Fitting a nanobody to a surface of mixed charge and grease

A protein surface that mixes hydrophobic side chains with charged ones sets a binder two tasks: cover the greasy parts, and give a partner to any charge it shields from water. Here the surface belongs to the UPF0235 protein Pan44_21920, from Planctomycetota, and the binder is a nanobody. Structures and outcomes alike are computed, so a prediction settles each comparison and nothing is measured in the lab.

The target sequence is: MSVPAISLVADGGDVLLPVRAQPGAKRVGVVGEHGGRLKVAVTAVAEKGKANEALVESVAEAFGLKRSQVTLVSGQTSNQKTFRLSRVSIEVVQSRLAELFEGLAR

The starting nanobody is: EVQLVESGGGTVQPGGSLRLSCEVSGTSFFPVRMGWDRQAPGKQRELVATINHFGGTKYADSVKGRFAISRDKDKNTVYLEMNNLKPEDTAVYYCDVTQFSADPSGRITSWGQGTQVTVSS

Here is the predicted structure of the unmutated complex.
């Protein structure tokens, strides 16, 4: 079994991160990958704005970014969303994804 | 602010078992990794076990086959099941978590206050 790559797109000094949201979860966080999208669970089942805000917070915290570095650019009303990660290189994002998926030192 | 609360320490006889727990709070995200370190009197702190975000585990050679780290998939909680305990396992056990920092190459590791495990004959 391999760990499929997330379909990141570099866009100038930014990175586009494809996400698949899982609303209504017991807790928030990164839970896996599907179809080149990072799966992110959130506890919010309420209106779209609150779920999207929870996703922004979760993505920022998972990647160690400031909240201002994460904006939703598509998928406002869809579980298939794209976030812009500002002022971070694709190499850093790829490295952090690898660490999230594989964990410890090697 | 990230806070870690260890529990489950105590005194047991050689051959006994304990289960340590660590709850991580003060954040709404999954850490990059969680783990346990220990420090016996007069010794350096040593890594005991780690579990990554997706459940991959690593162990110190001295505890392989006797200790098992696990996590609760629904919370930021990690456990250390300690079996066949020996006097040399006596130490303060610290929970740790590692997160990425705002600095692109940086990481932040947080530790709890520790829980005492004593294996006495």
């Amino acid at each position: 079994m391999s760990v499929p790559a997330i379909s990141l797109v570099a866009d100038g000094g930014d990175v586009l991160l494809p996400v698949r949201a899982q609303p209504g979860a017991k807790r928030v966080g990164v839970v896996g990958e599907h179809g080149g999208r990072l799966k992110v669970a959130v506890t919010a089942v309420a209106e779209k704005g609150k779920a999207n805000e929870a996703l922004v917070e979760s993505v920022a915290e998972a990647f160690g970014l400031k909240r201002s570095q994460v904006t939703l650019v598509s998928g406002q009303t869809s579980n298939q969303k794209t976030f812009r990660l500002s002022r971070v290189s694709i190499e850093v994002v790829q490295s952090r994804l690898a660490e999230l998926f594989e964990g410890l030192a090697r | 602010e990230v806070q870690l609360v260890e529990s489950g320490g105590g005194t047991v006889q050689p051959g006994g078992s304990l289960r340590l727990s660590c709850e991580v709070s003060g954040t709404s995200f999954f850490p990059v990794r969680m783990g346990w370190d220990r420090q016996a009197p007069g010794k350096q702190r040593e890594l005991v076990a780690t579990i990554n975000h997706f459940g991959g585990t690593k162990y110190a050679d001295s505890v392989k086959g006797r200790f098992a780290i696990s996590r609760d998939k629904d919370k930021n909680t990690v456990y250390l099941e300690m079996n066949n305990l020996k006097p040399e396992d006596t130490a303060v056990y610290y929970c740790d978590v590692t997160q990425f920092s705002a600095d692109p190459s940086g990481r932040i590791t947080s530790w709890g206050q520790g829980t005492q495990v004593t294996v006495s004959s």

Numbering runs sequentially along each chain, with no antibody scheme. Every mutation is in the nanobody, and each mutant is made from the running best and compared with it.

What does F30L do in the first binding loop, CDR1, when the starting design has no reliable placement on the target? The mutant scores below the start. It cannot be placed reliably either, so contacts offer no explanation.

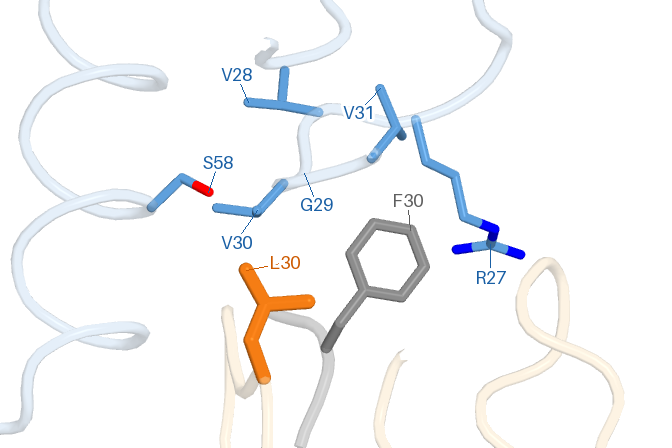
F30L near target residues Arg27 to Val31 and Ser58, with the old side chain gray, the new one orange and the target's residues blue. Throughout, dashed lines are the polar contacts of just the one model drawn; the text follows the consensus of the predictions, so the two can differ.

How about F29L/P31I/S101A, at CDR1 and CDR3 positions that likewise have no known partners? This comes out behind in the prediction. The binding geometry remains uncertain, and the start stays the running best.

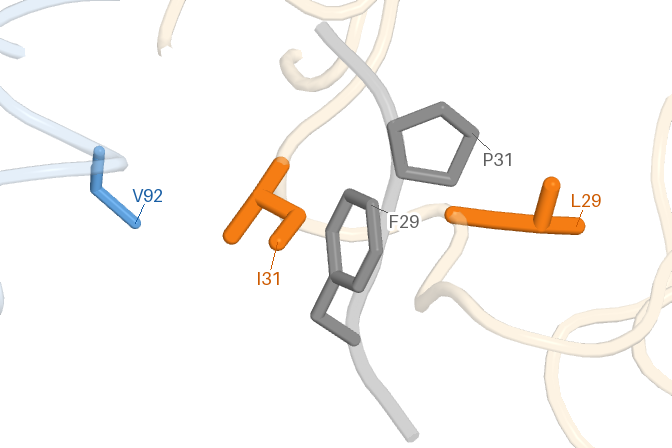
F29L and P31I with target Val92, the old binder laid onto the new pose.

What follows from F30H/R33Y/R107H, which replaces a phenylalanine and two arginines in the same unplaced design? The modelled interaction gets far stronger, and this becomes the running best. A defined interface appears. His30 hydrogen bonds to the backbone of target Val30 and lies against Gly29, Glu61, Ala62 and Leu100. Tyr33 and His107 both hydrogen bond to target Glu99, and Tyr33 also covers target Gly103 to Ala105. Rings with polar groups plausibly suit this mixed surface, though the three mutations share the credit.

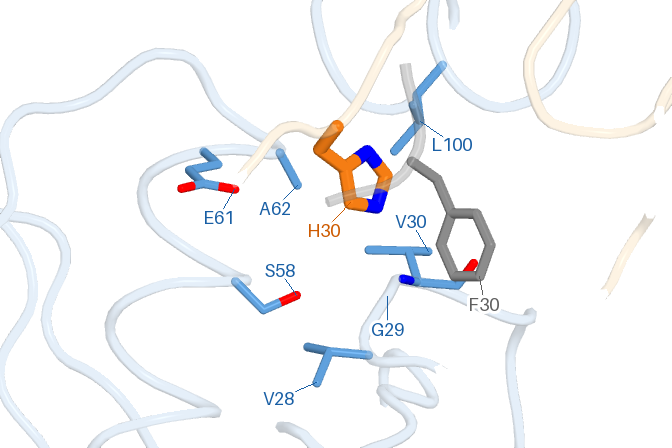
F30H among target Val30, Glu61, Ala62 and Leu100.

What happens with F100H, where the binder's phenylalanine rests against target Phe63, Arg96 and Glu99? The mutant scores far below the running best and loses its defined placement. This helical patch probably needs a larger, more hydrophobic ring than histidine offers.

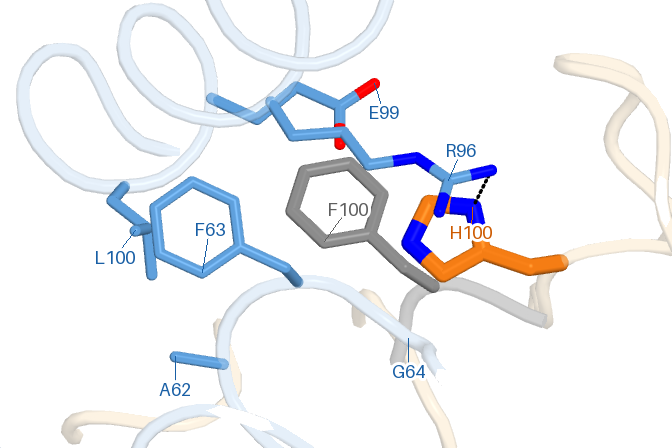
F100H beside target Phe63, Arg96 and Glu99.

And H30F, replacing the histidine that bonds to the backbone of target Val30? It is predicted to bind worse. The restored phenylalanine finds no consistent contact, suggesting that in this version of the binder the hydrogen bond helps seat the loop.

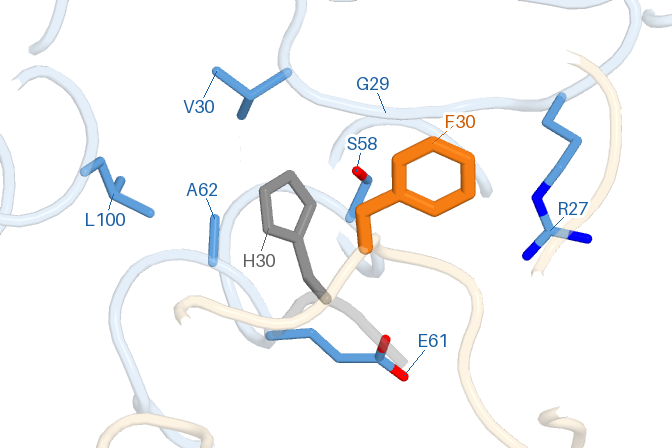
H30F near target Val30, Glu61 and Ala62.

Binder Val32 touches target Glu99, His53 meets target Leu100 and bonds to the Val30 backbone, and Gly106 grazes target Arg96. How does V32E/H53F/G106Q fare? It falls far behind in the prediction, with no trustworthy pose. Placing an acid beside target Glu99 and removing a backbone hydrogen bond are both plausible causes.

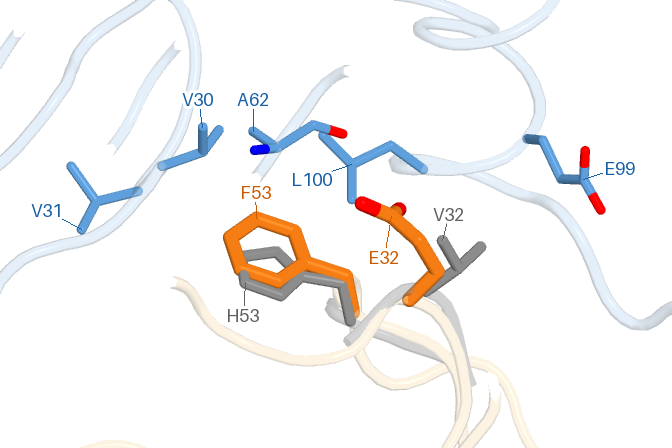
H53F and V32E laid onto the earlier design's pose, near target Val30, Glu99 and Leu100.

What of Y33V/A102S/G106H, which changes the tyrosine bonded to target Glu99 and two residues that brush target Gly64 and Arg96? The modelled interaction gets weaker. Val33 keeps target Gly103 and Leu104 but loses Glu99 and Ala105, while Ser102 and His106 stay peripheral. Valine's short reach and missing hydroxyl may be the cost.

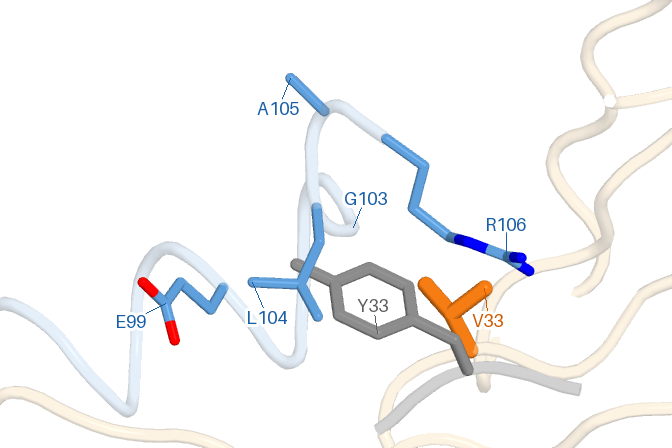
Y33V beside target Glu99 and Gly103 to Arg106.

Binder His30 bonds to target Val30, Gly56 skims target Leu104, and Asp96 forms a salt bridge with target Arg106. Where does H30F/G56R/D96Y land? It comes out ahead in the prediction and is carried forward. Phe30 now nestles against target Val30, Glu61, Ala62 and Leu100. Arg56 reaches target Leu104 and pairs with Glu102, and Tyr96 lies against target Arg106. Since H30F alone scores lower, the other two mutations probably supply the gain or create a setting in which phenylalanine fits.

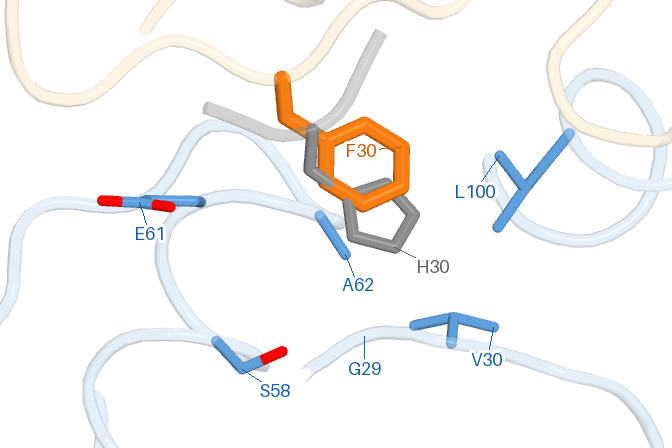
H30F with target Val30, Glu61, Ala62 and Leu100.

What does F30K/R56H/H107R do to that phenylalanine's patch and to the links with target Glu102 and Glu99? The mutant is predicted to bind far worse. Lys30 retains only target Glu61, and His56 leaves target Glu102 and Leu104 for Met1. Arg107 gains a salt bridge to target Glu99, apparently too little to repay the lost hydrophobic contact and charge pair.

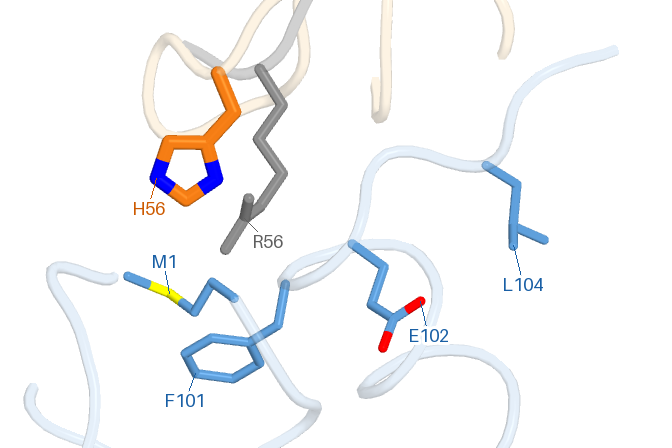
R56H near target Met1, Glu102 and Leu104.

How does V32I/M34Q/S105R compare, given that Val32 and Met34 now lack consistent partners and Ser105 only grazes target Arg96? It scores above the running best and takes its place. Ile32 reaches target Glu99, while Gln34 and Arg105 add no contact. Elsewhere, Thr50 meets target Ala105, and Ala102 forms a hydrogen bond with target Gly64, backbone to backbone. The loops may be settling more closely, but no single mutation can be credited.

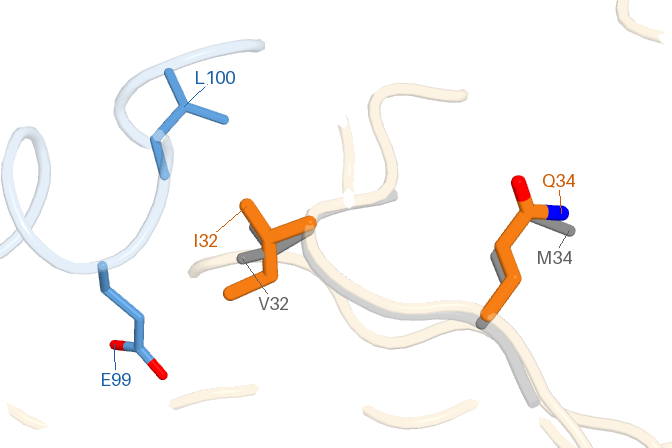
V32I and M34Q with target Glu99 and Leu100.

In CDR3, Thr98 and Thr109 sit at the edge of target Arg106, and Ser101 has a backbone hydrogen bond with target Arg96. What comes of T98P/S101N/T109R? The modelled interaction gets far weaker, and the placement becomes uncertain. Proline restricts the backbone and could distort the base of the loop, though there are no contacts to confirm this.

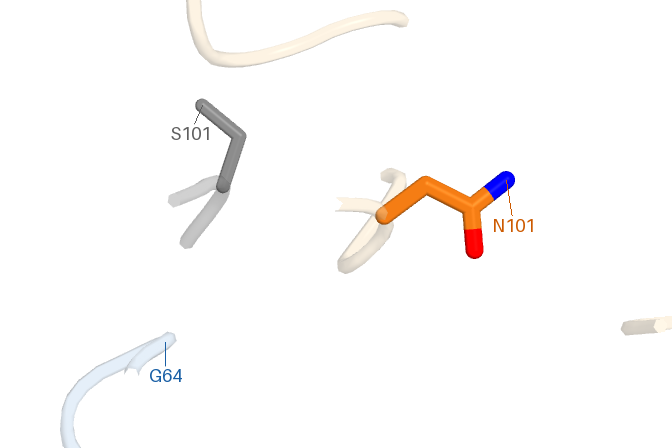
S101N laid onto the earlier design's pose, near target Gly64.

What about I32L/Y33F/Y96D, where Ile32 touches target Glu99, Tyr33 bonds to target Glu99 and the Ala105 backbone, and Tyr96 bonds to target Arg106? The mutant scores below the running best. Leu32 adds target Leu100 and Asp96 recovers its salt bridge, but Phe33 loses both hydrogen bonds. As with valine at this position, the missing hydroxyl is a likely contributor.

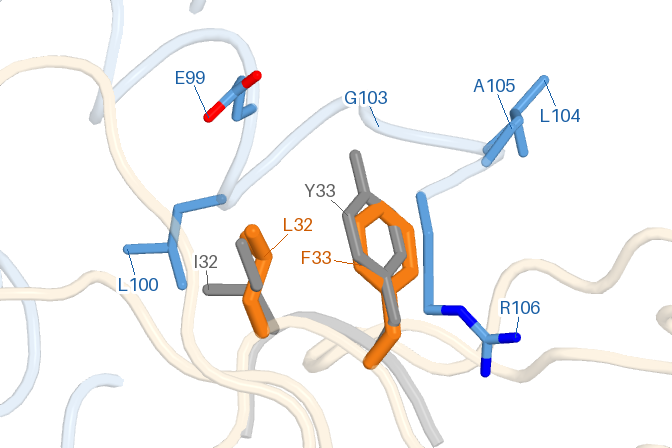
Y33F and I32L beside target Glu99, Leu100 and Ala105.

The binder's Phe30 covers the patch around target Ala62, Phe54 meets target Val31, Leu100 and Phe101, and Phe100 sits by target Phe63. What is the effect of F30Y/F54H/F100N? It comes out far behind in the prediction, without a dependable pose. Making all three side chains more polar probably strips away much of the interface's hydrophobic core.

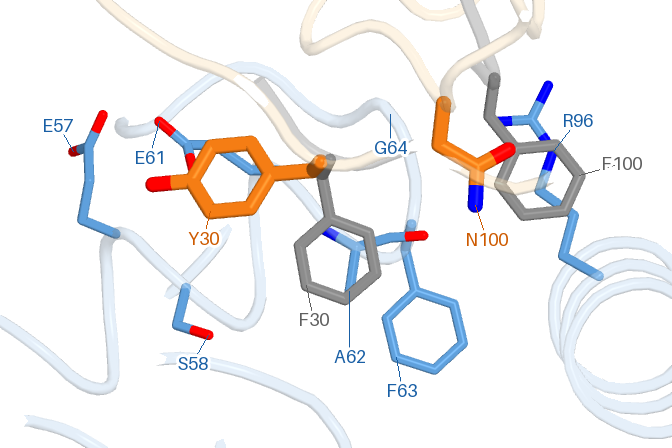
F30Y and F100N laid onto the earlier design's pose, near target Glu61, Ala62, Phe63 and Arg96.

How does T50I/R56K/P104Y do, with Thr50 against target Ala105, Arg56 against target Leu104, and Pro104 just reaching target Val92 and Arg96? It is predicted to bind worse. Ile50 shifts to target Leu104, Lys56 pairs with target Glu102, and Tyr104 rests on target Val92. Losses elsewhere may outweigh these contacts: Ser101 gives up its bond with target Arg96, and Trp111 leaves target Arg106.

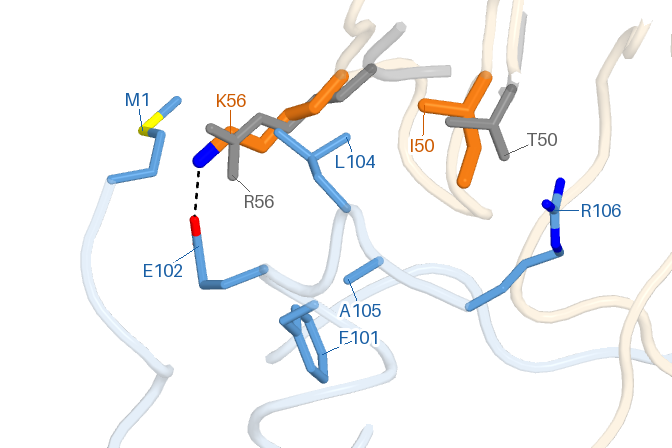
R56K and T50I near target Glu102, Leu104 and Ala105.

And I32F/Y96D/H107R, which alters two partners of target Glu99 and the tyrosine on target Arg106? This scores far below the running best and cannot be placed with confidence. Crowding around Glu99 is one possible reason. Y96D and H107R each appear in another lower-scoring mutant, but neither is tested alone.

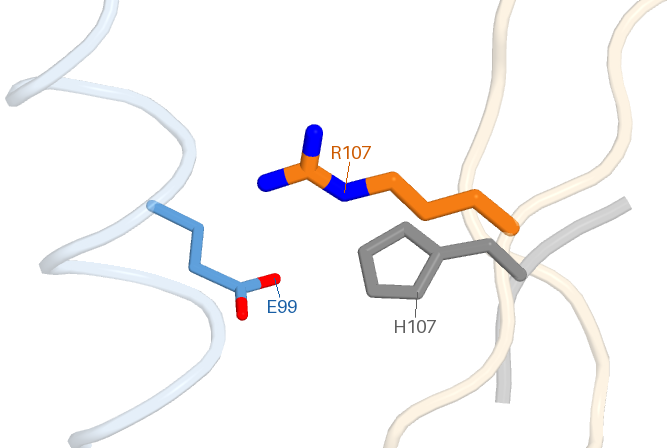
H107R beside target Glu99.

What does F54L do to the contact with target Val31, Leu100 and Phe101? The modelled interaction gets weaker. Leu54 keeps Val31 and Phe101 but misses Leu100, and although other binder residues pick that leucine up, the hydrogen bonds to the backbones of target Val30 and Gly64 disappear. Hydrophobicity alone seems insufficient here, so the ring's shape probably matters.

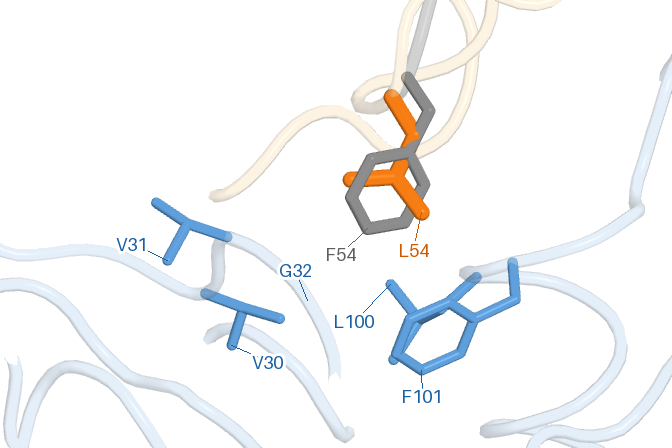
F54L among target Val31, Leu100 and Phe101.

How does F54Y fare on the same three target residues? It comes out behind in the prediction. Tyr54 keeps all three, but Phe30 loses target Val30 and Glu61, and Tyr33 loses its bond to target Ala105. Accommodating a hydroxyl in this greasy spot may nudge the neighbouring loop out of position.

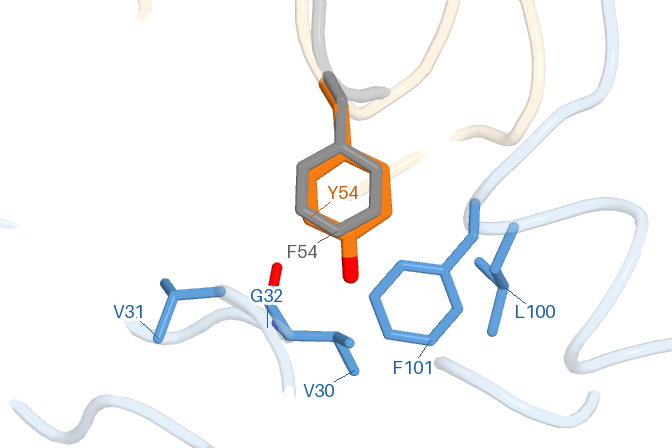
F54Y among target Val31, Leu100 and Phe101.

What happens with Q99R, at a CDR3 glutamine with no lasting target contact? The mutant is predicted to bind better and is kept. Arg99 has no regular partner either, yet Phe30 gains target Val28, Gly29 and Ser58, while His107 lies less closely against target Glu99. The effect appears indirect, and the contacts do not reveal its cause.

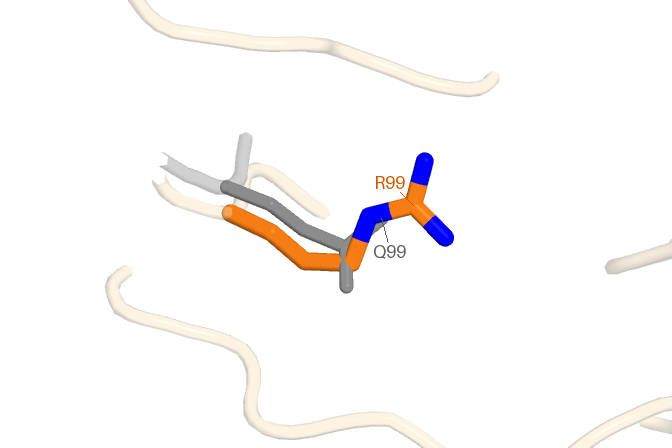
Q99R, with no target residue near enough to be drawn.

The overall best design carries V32I/R33Y/M34Q/G56R/D96Y/Q99R/S105R/R107H, with position 30 back at phenylalanine. It scores far above the start and has a confidently predicted interface.

Its sequence is: EVQLVESGGGTVQPGGSLRLSCEVSGTSFFPIYQGWDRQAPGKQRELVATINHFGRTKYADSVKGRFAISRDKDKNTVYLEMNNLKPEDTAVYYCYVTRFSADPRGHITSWGQGTQVTVSS

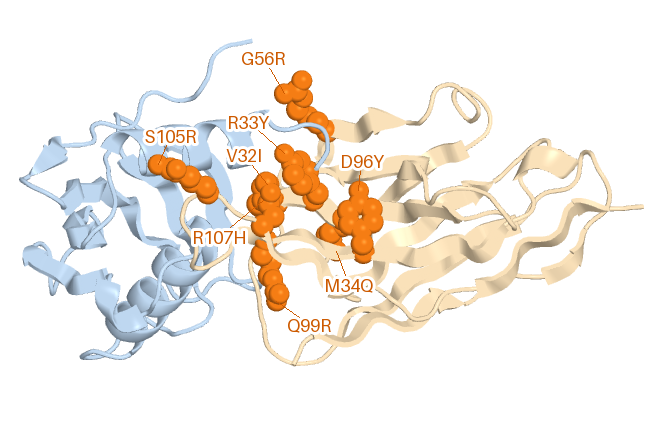
The final complex, with the target pale blue, the binder pale orange and side chains that differ from the start as orange spheres.

Against this target, the predictions favor aromatic rings over the hydrophobic patches. Binder Phe54 covers target Val31, Leu100 and Phe101, and binder Phe100 lies against target Phe63, with single mutations supporting both choices. Position 30 also takes a ring, with histidine preferred in an early background and phenylalanine fitting once other positions change.

Around that core, they favor polar partners for the target's charges and exposed backbone. Tyr33 and His107 hydrogen bond to target Glu99, with Ile32 alongside, and His53 bonds to the backbone of target Val30. Arg56 pairs with target Glu102, while Tyr96 and the framework's Asp37 and Trp111 surround target Arg106. The evidence here is less direct, resting on grouped mutations and modelled contacts.

The predictions argue against making the core phenylalanines more polar, shrinking Phe54, or removing the hydroxyl of Tyr33. More tentatively, they disfavor an acid or a bulky ring at binder position 32 and a proline at the base of CDR3. A new salt bridge is not enough by itself, since several mutants gain one, lose packing or hydrogen bonds elsewhere, and score lower.